The target was the rRNA adenine N(6)-methyltransferase from Schistosoma.

Target sequence: MGTQMDIYRQDILKFNCEGIFPISSMTGAGAWDESPEVVNSNLVKSTSENQNETALEKISSPRLCVIGNLPFNISTPLISQWLHDIAERRGIWRYGRVPLTLTFQKEVAERLAADVWDEQRSRLSVMSQAYCDVKYMKDIPGTAFVPPPKVDVGVVRLIPLKQPLIPVPYPYVEKLVRQAFHFRQKQIVRCLETLFPSNRPELVIQLFKEAGVQPAKQCIQLTMSEFRDLCFVYHRICQIEPDVFDFDYQTRVNLPLWYNRKKIQREMLDSPTGLTANRVRQEIYGFSQ

Starting minibinder sequence: MEDKIKPPYIDLNGKELPKSFYEKQFRKFYRLIYGKDSDAPEGTDYFYIDNFTLYDKKELKKI

Structure prediction before any mutation:
């Protein structure tokens, strides 16, 4: 660590890292392309032989790492923001595949690293593993901190992947995954139908048929490859019909209470493009949660 | 966002904490994660996130 510590007291959610490290930190060990370029001998050669990189990290002697003890009330929004930055190679990740070693409440750490079928598998699991190699490193008892939290602490290492497991633009991945976990107890087809206007059931059929994903599975049963294939198809649908991506299941205004729900539901089934039917289906799904 | 760099944390007497305090905090956290006999490798720069109150109190090693 030496004598080269610069100290910043800022809101980490709004922190701008521009200019903090030299541009040479964007090349060499841990760079996005891992260029063999000799950046300068002091940065690259001084770490090559003495850096005991584990095989699990798959990065040869990173020049920059994030390490931190996060406040629990901001840890989830912070990691979500950083996954977005990693996906778009911005902020800290302009400097390269900067690995993270972070503390979380144990439950959050378990969600980050949760595998297929784990009860803890969540939106955070899929999003983190789409962009990072995620490893739950260890527990730290809460008594190690002052004041001690009421829960234990989990340490998680996240290493940005050279290629994301879901190579689809971030907004599409985020939206699909968010809807997939919105109704955790329902079949995935019920979750992902909310990506589309209610008068477009053929798009739901197209999504599952082209992705090759069984509609009866639940969200925790989907592999990363299944999410990838769903995201590919969803992105392609939205490229052909851009208004589909702009559809927002949850922003529709409530229908008047006098609507007959059975008549409204029948009209939705009979009218493939009816505006009123579309609004009624939106309202019914939004309140039936 | 904040455009200006704020001063470091202050002690109970209103004085800025020295850099050696933050270096000690980093070493303690590093060893908590990687083991009591570990040290940060030379040649790696760390972007260290200090959760201020948690680290200032950890010196009370009574826990």
């Amino acid at each position: 660590m030496g004598t080269q510590m610069d100290i910043y007291r800022q809101d980490i959610l709004k922190f701008n890292c521009e200019g903090i490290f030299p541009i040479s930190s964007m090349t060499g060990a841990g760079a996005w392309d891992e260029s063999p370029e000799v950046v300068n001998s002091n940065l690259v050669k001084s770490t090559s032989e003495n850096q005991n990189e584990t095989a699990l990290e798959k990065i040869s002697s990173p020049r920059l790492c994030v390490i931190g003890n996060l406040p629990f009330n901001i840890s989830t929004p912070l990691i979500s923001q950083w996954l977005h930055d990693i996906a778009e190679r911005r902020g800290i990740w302009r400097y390269g595949r900067v690995p993270l070693t972070l503390t979380f409440q144990k439950e959050v750490a378990e969600r980050l690293a949760a595998d297929v079928w784990d009860e803890q598998r969540s939106r955070l699991s899929v999003m983190s593993q789409a962009y990072c190699d995620v490893k739950y490193m260890k527990d730290i008892p809460g008594t190690a901190f002052v004041p001690p939290p009421k829960v234990d602490v989990g340490v998680v290492r996240l290493i940005p992947l050279k290629q994301p497991l879901i190579p689809v633009p971030y907004p599409y991945v985020e939206k699909l995954v968010r809807q997939a976990f919105h109704f955790r107890q329902k079949q995935i087809v019920r979750c992902l139908e909310t990506l589309f206007p209610s008068n477009r059931p053929e798009l739901v059929i197209q999504l599952f048929k082209e992705a090759g994903v069984q509609p009866a599975k639940q969200c925790i049963q989907l592999t990363m490859s299944e999410f990838r294939d769903l995201c590919f198809v969803y992105h392609r649908i939205c490229q052909i019909e851009p208004d589909v991506f702009d559809f927002d299941y949850q922003t529709r205004v409530n229908l008047p209470l006098w609507y007959n729900r059975k008549k409204i539901q029948r009209e939705m089934l009979d009218s493939p493009t009816g505006l009123t039917a579309n609004r009624v289906r939106q309202e019914i799904y939004g309140f039936s949660q | 966002m904040e455009d200006k760099i704020k001063p470091p944390y202050i002690d109970l007497n209103g004085k800025e904490l020295p850099k050696s305090f933050y270096e000690k905090q980093f070493r303690k956290f590093y060893r908590l994660i990687y083991g009591k006999d570990s040290d940060a490798p030379e040649g790696t720069d760390y972007f260290y996130i200090d959760n201020f109150t948690l680290y200032d109190k950890k010196e009370l090693k009574k826990i």

All structures and binding effects described here were predicted by computer, and none was measured.

## Step 1: P8I+F47I+Y55H

This variant looked like a better predicted binder than the starting design and became the current lead. The binder shifted, and its Ile8 lay against target Tyr8, Ile20 and Phe21, whereas proline had touched Ile7. Binder Ile47 traded target Phe15 for Phe21 and Leu64, keeping Val66 and Ile92. Binder His55 gained a backbone hydrogen bond to target Ala144. Isoleucine suits both strands and hydrophobic surfaces, a plausible advantage, though no change was tested alone.

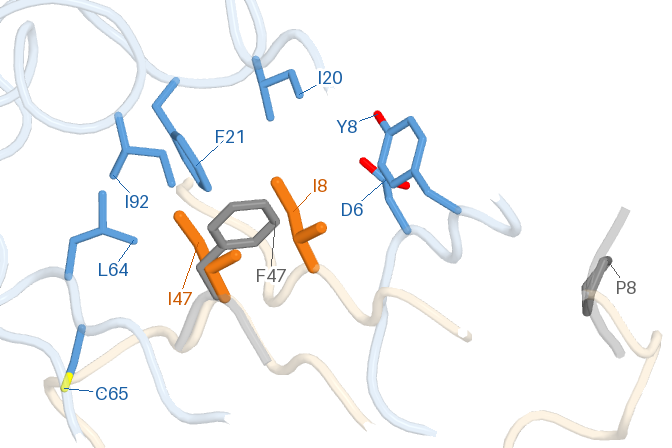
F47I and P8I near target Tyr8, Ile20, Phe21, Leu64 and Ile92, with old side chains gray, new ones orange and target residues blue. Only one of the repeated predictions is pictured each time, with dashes for its possible hydrogen bonds; the description keeps to bonds found in a majority of the models.

## Step 2: I5L+L32G+I49Q

These changes appeared to impair predicted binding severely, and no reliable binding arrangement emerged. In the current lead, binder Ile49 rested against target Ile12, Leu70 and Trp82, a greasy site that should suit polar glutamine poorly. Glycine also removed the side chain with which binder Leu32 touched target Ile140. Either could explain the result, and I5L may have contributed.

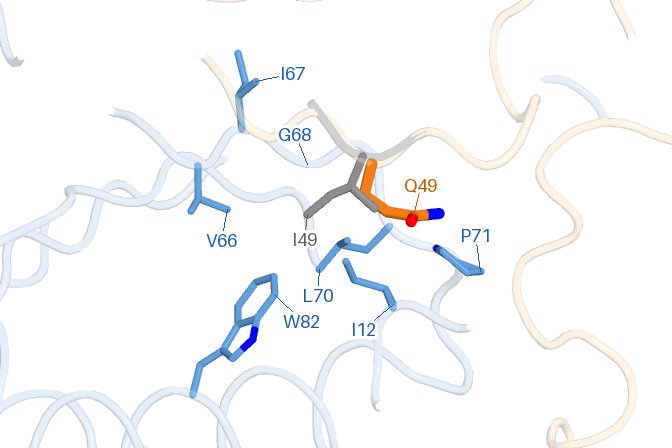
I49Q beside target Ile12, Leu70 and Trp82.

## Step 3: K15P+E23L+Y46L

With these changes, affinity was expected to decrease. Binder Pro15 lost the backbone hydrogen bond that lysine had made to target Arg9, and binder Leu23 could not replace glutamate's hydrogen bond to target Thr3. Binder Leu46 still touched target Cys65 and Ile67, so the missing polar contacts offered the more visible explanation.

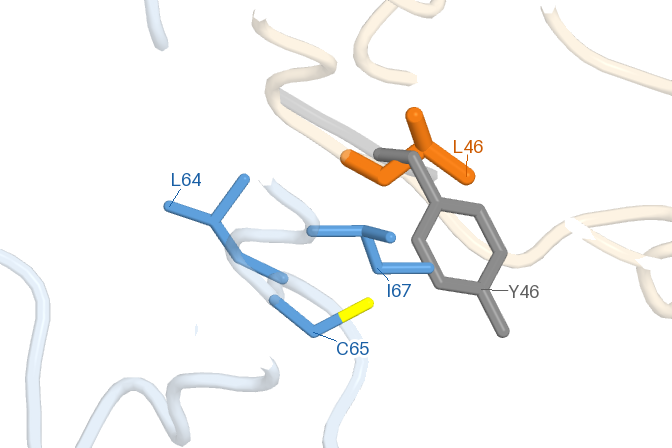
Y46L beside target Leu64, Cys65 and Ile67.

## Step 4: I8E+I33K

Computed affinity turned out far lower, and the variant could not be placed on the target with confidence. Binder Ile8 had covered target Tyr8, Ile20 and Phe21, while binder Ile33 had touched target Val155. Both changes put charges at hydrophobic contacts, where shedding water would probably be costly.

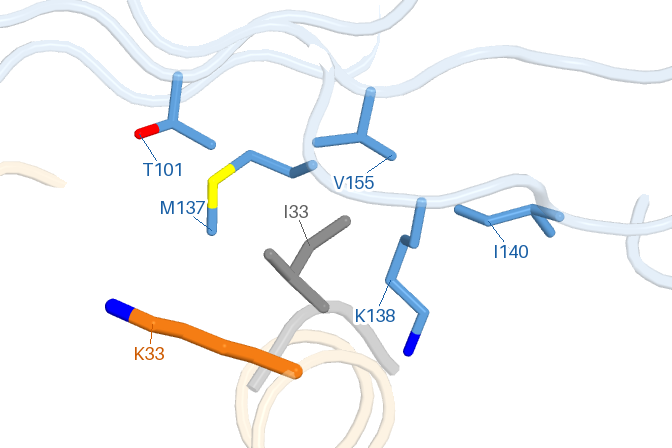
I33K near target Thr101, Lys138, Ile140 and Val155, with the variant laid onto the earlier design's pose.

## Step 5: Y9K+L32V+Y46F

This variant looked like a much worse binder than the current lead in the prediction. Binder Lys9 kept its backbone pairing but lost tyrosine's contact with target Met5. Binder Val32 and Phe46 retained their predecessors' partners, while binder Ile33 and Asp50 lost hydrogen bonds to target Lys138 and Asn69, respectively. Losing the ring at position 9 may have mattered, but the contacts did not fully explain so large a drop.

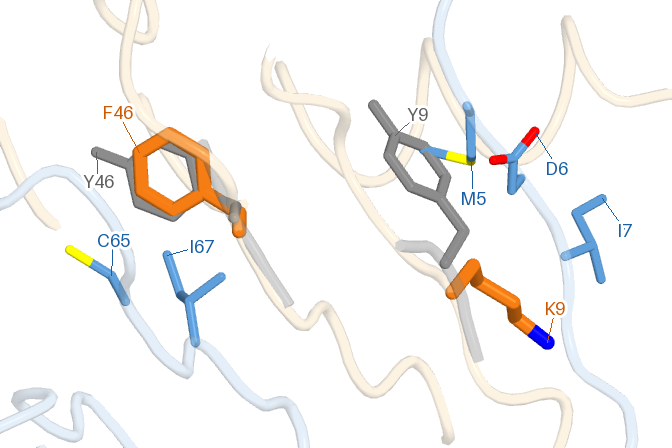
Y9K and Y46F near target Met5, Ile7, Cys65 and Ile67.

## Step 6: I8P+I47L+Y48M

This combination appeared to impair modelled binding. Restoring proline at binder position 8 gave up target Ile20 and Phe21 and left only a glancing contact with Tyr8. Binder Leu47 returned to the original phenylalanine's partners, losing target Phe21 and Leu64, while binder Met48 stayed on target Ile67. This fitted a preference for isoleucine at 8, 47 or both.

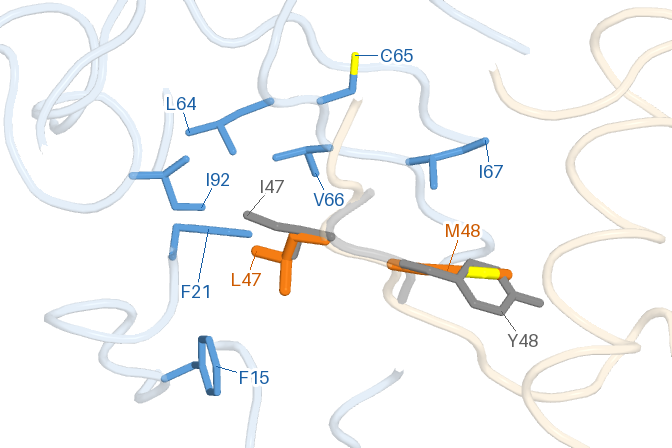
I47L and Y48M near target Phe15, Phe21, Leu64, Val66 and Ile67.

## Step 7: K15D+G43W+I49L

After these changes, affinity was predicted to fall. Binder Asp15 lost the backbone hydrogen bond to target Arg9, and binder Trp43 reached target Lys58. Binder Leu49 kept isoleucine's contacts with target Ile12, Leu70 and Trp82, but binder His55 came away from target Ala144. The lost hydrogen bonds may have outweighed the new contacts.

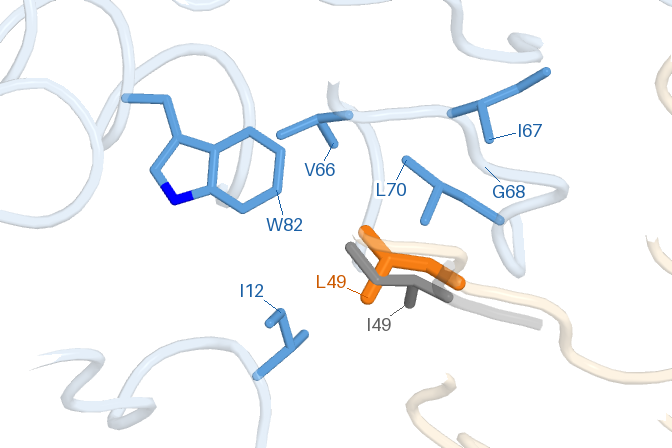
I49L beside target Ile12, Leu70 and Trp82.

## Step 8: D3T+K6Y+D11F

Predicted affinity came out lower. Binder Tyr6 settled against target Ile20 and Phe21, and binder Thr3 made no lasting contact. Binder Phe11 lost aspartate's contact with target Arg9 and its backbone pairing with target Tyr8. The binder shifted, and its Pro7 stopped pairing with target Asp6, suggesting that the new aromatic contact could not make up for a disrupted strand.

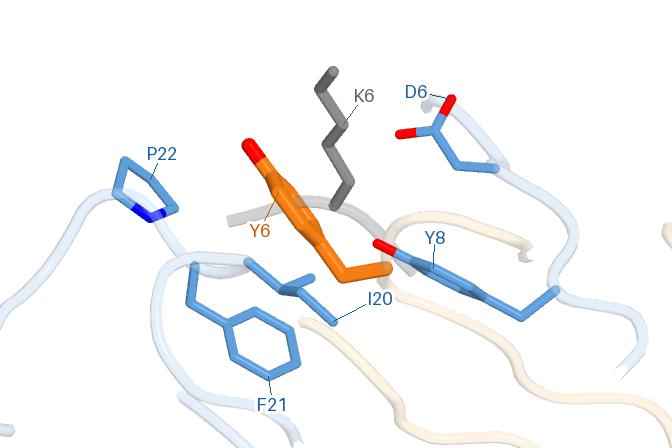
K6Y near target Asp6, Ile20 and Phe21, with the old binder laid onto the new pose.

## Step 9: P7V+Y48F

This variant looked like a better predicted binder and became the current lead. Binder Val7 added backbone pairing with target Gln4 and contact with Thr3, keeping Met5 and Asp6. Unlike proline, valine has a backbone NH to donate, which probably helped extend the pairing between strands. Binder Phe48 stayed on target Ile67 and also reached Gly68, so either change could have helped.

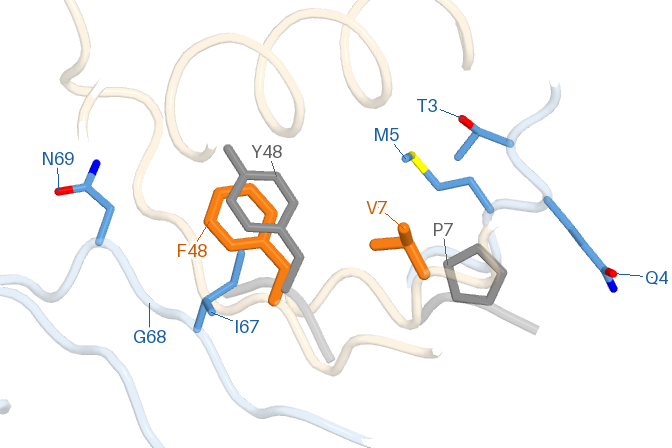
P7V and Y48F near target Thr3, Gln4, Met5, Ile67 and Gly68.

## Step 10: I5S+K6Y+F29T

These changes appeared to weaken predicted binding. Binder Phe29 had stretched across target Ile67, Gly68, Asn69 and Thr103, but the smaller threonine only grazed Asn69. Binder Ser5 lost backbone pairing with target Gly2, and binder Tyr6 exchanged a hydrogen bond to target Ile20's backbone for one to Asp6. The missing ring at 29 was a plausible main cause.

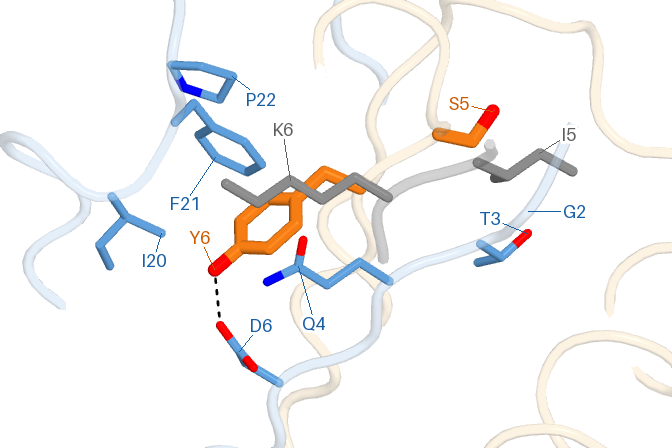
K6Y and I5S near target Gly2, Gln4, Asp6, Ile20 and Phe21.

## Step 11: Y34F+N51G+T53D

With these changes, affinity was expected to increase, and the variant became the current lead. Binder Phe34 gave up tyrosine's hydrogen bond to target Thr101 but still touched it and added Ile67. Neighbouring binder Ile33 gained both partners too, while losing its backbone bond to target Lys138. Binder Gly51 bonded to target Asn69 backbone to backbone, and binder Asp53 lost threonine's bond to Asn69 but lay closer against target Val146. Better hydrophobic packing or a more accommodating loop could have been responsible.

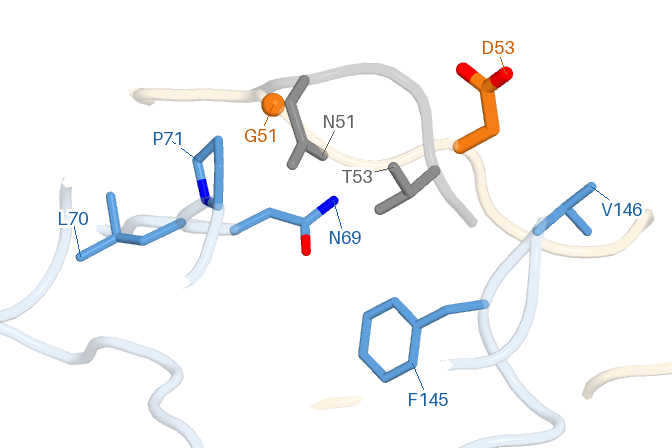
T53D and N51G near target Asn69, Pro71, Phe145 and Val146.

## Step 12: F29M+T44I

Computed affinity turned out lower. Binder Met29 kept target Asn69 and reached Phe145, but left Ile67, Gly68 and Thr103. Binder Phe26 and Ile33 also lost target Ile67, while binder Ile44 kept target Cys65 and lost Arg63. A flexible chain seemed a poor substitute for a flat ring, though T44I complicated that reading.

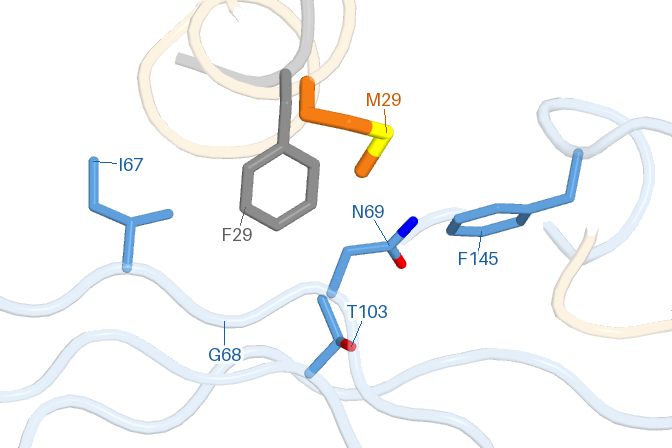
F29M near target Ile67, Gly68, Asn69, Thr103 and Phe145.

## Step 13: D11G+F29H

This variant looked like a far worse predicted binder than the current lead. Binder His29 scarcely reached target Asn69 and lost phenylalanine's other partners, suggesting that a smaller, polar ring was insufficient. Binder Gly11 also lost pairing with target Tyr8 and contact with Arg9, perhaps because glycine favors strands poorly.

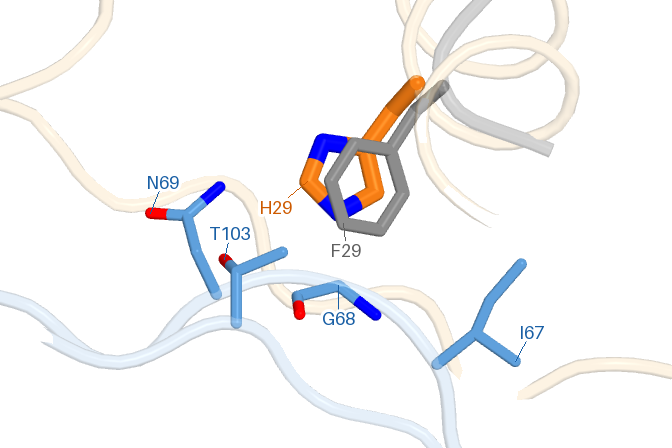
F29H near target Ile67, Gly68, Asn69 and Thr103.

## Step 14: L17K+T44I

This pair appeared to have essentially no effect on predicted binding, so the current lead stayed. Neither residue at binder position 17 held a lasting target contact, and binder Ile44 again kept target Cys65 while losing Arg63. That tolerance pointed to F29M as the likelier cause of the decline in step 12.

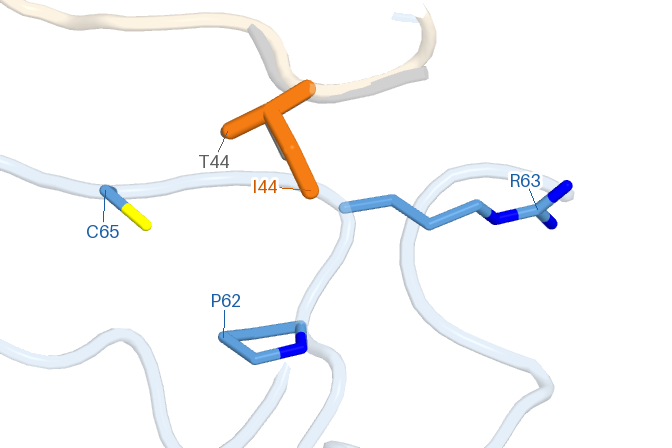
T44I beside target Pro62, Arg63 and Cys65.

## The resulting design

The best design came from step 11 and carried P7V+P8I+Y34F+F47I+Y48F+N51G+T53D+Y55H. It was predicted to bind far better than the starting design, with a confidently modelled interface.

Final sequence: MEDKIKVIYIDLNGKELPKSFYEKQFRKFYRLIFGKDSDAPEGTDYIFIDGFDLHDKKELKKI

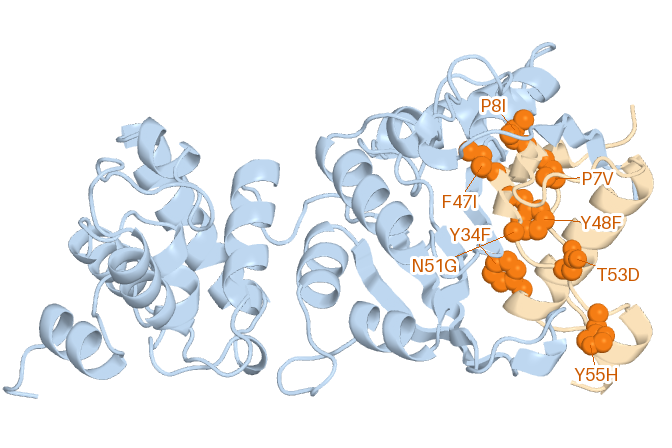
The whole final complex, with the target pale blue, the binder pale orange and side chains that differ from the start as orange spheres.

## What this target wants

The predictions favored two binder strands pairing with the target's backbone, one along target Gln4 to Tyr8 and the other along Arg63 to Asn69. On the first, they favored binder Val7 and Ile8 over prolines, with Tyr9 on target Met5 and Asp11 beside target Arg9. On the second, they favored Ile47 against target Phe21, Leu64, Val66 and Ile92, and Ile49 against target Ile12, Leu70 and Trp82.

Hydrophobic cover around target Ile67 came from binder Phe26, Phe29, Ile33, Phe34, Tyr46 and Phe48, and every variant replacing Phe29 fared worse. The favored binder loop, with Gly51, Asp53 and His55, made backbone bonds to target Asn69, Val146 and Ala144, respectively. Binder positions 17 and 44 seemed tolerant.

Since changes always came in groups, individual preferences remained inferences. Overall, the predictions argued against charged or polar side chains at binder positions 8, 33 and 49, against trimming Tyr9 or Leu32, and against anything that broke the strand pairing.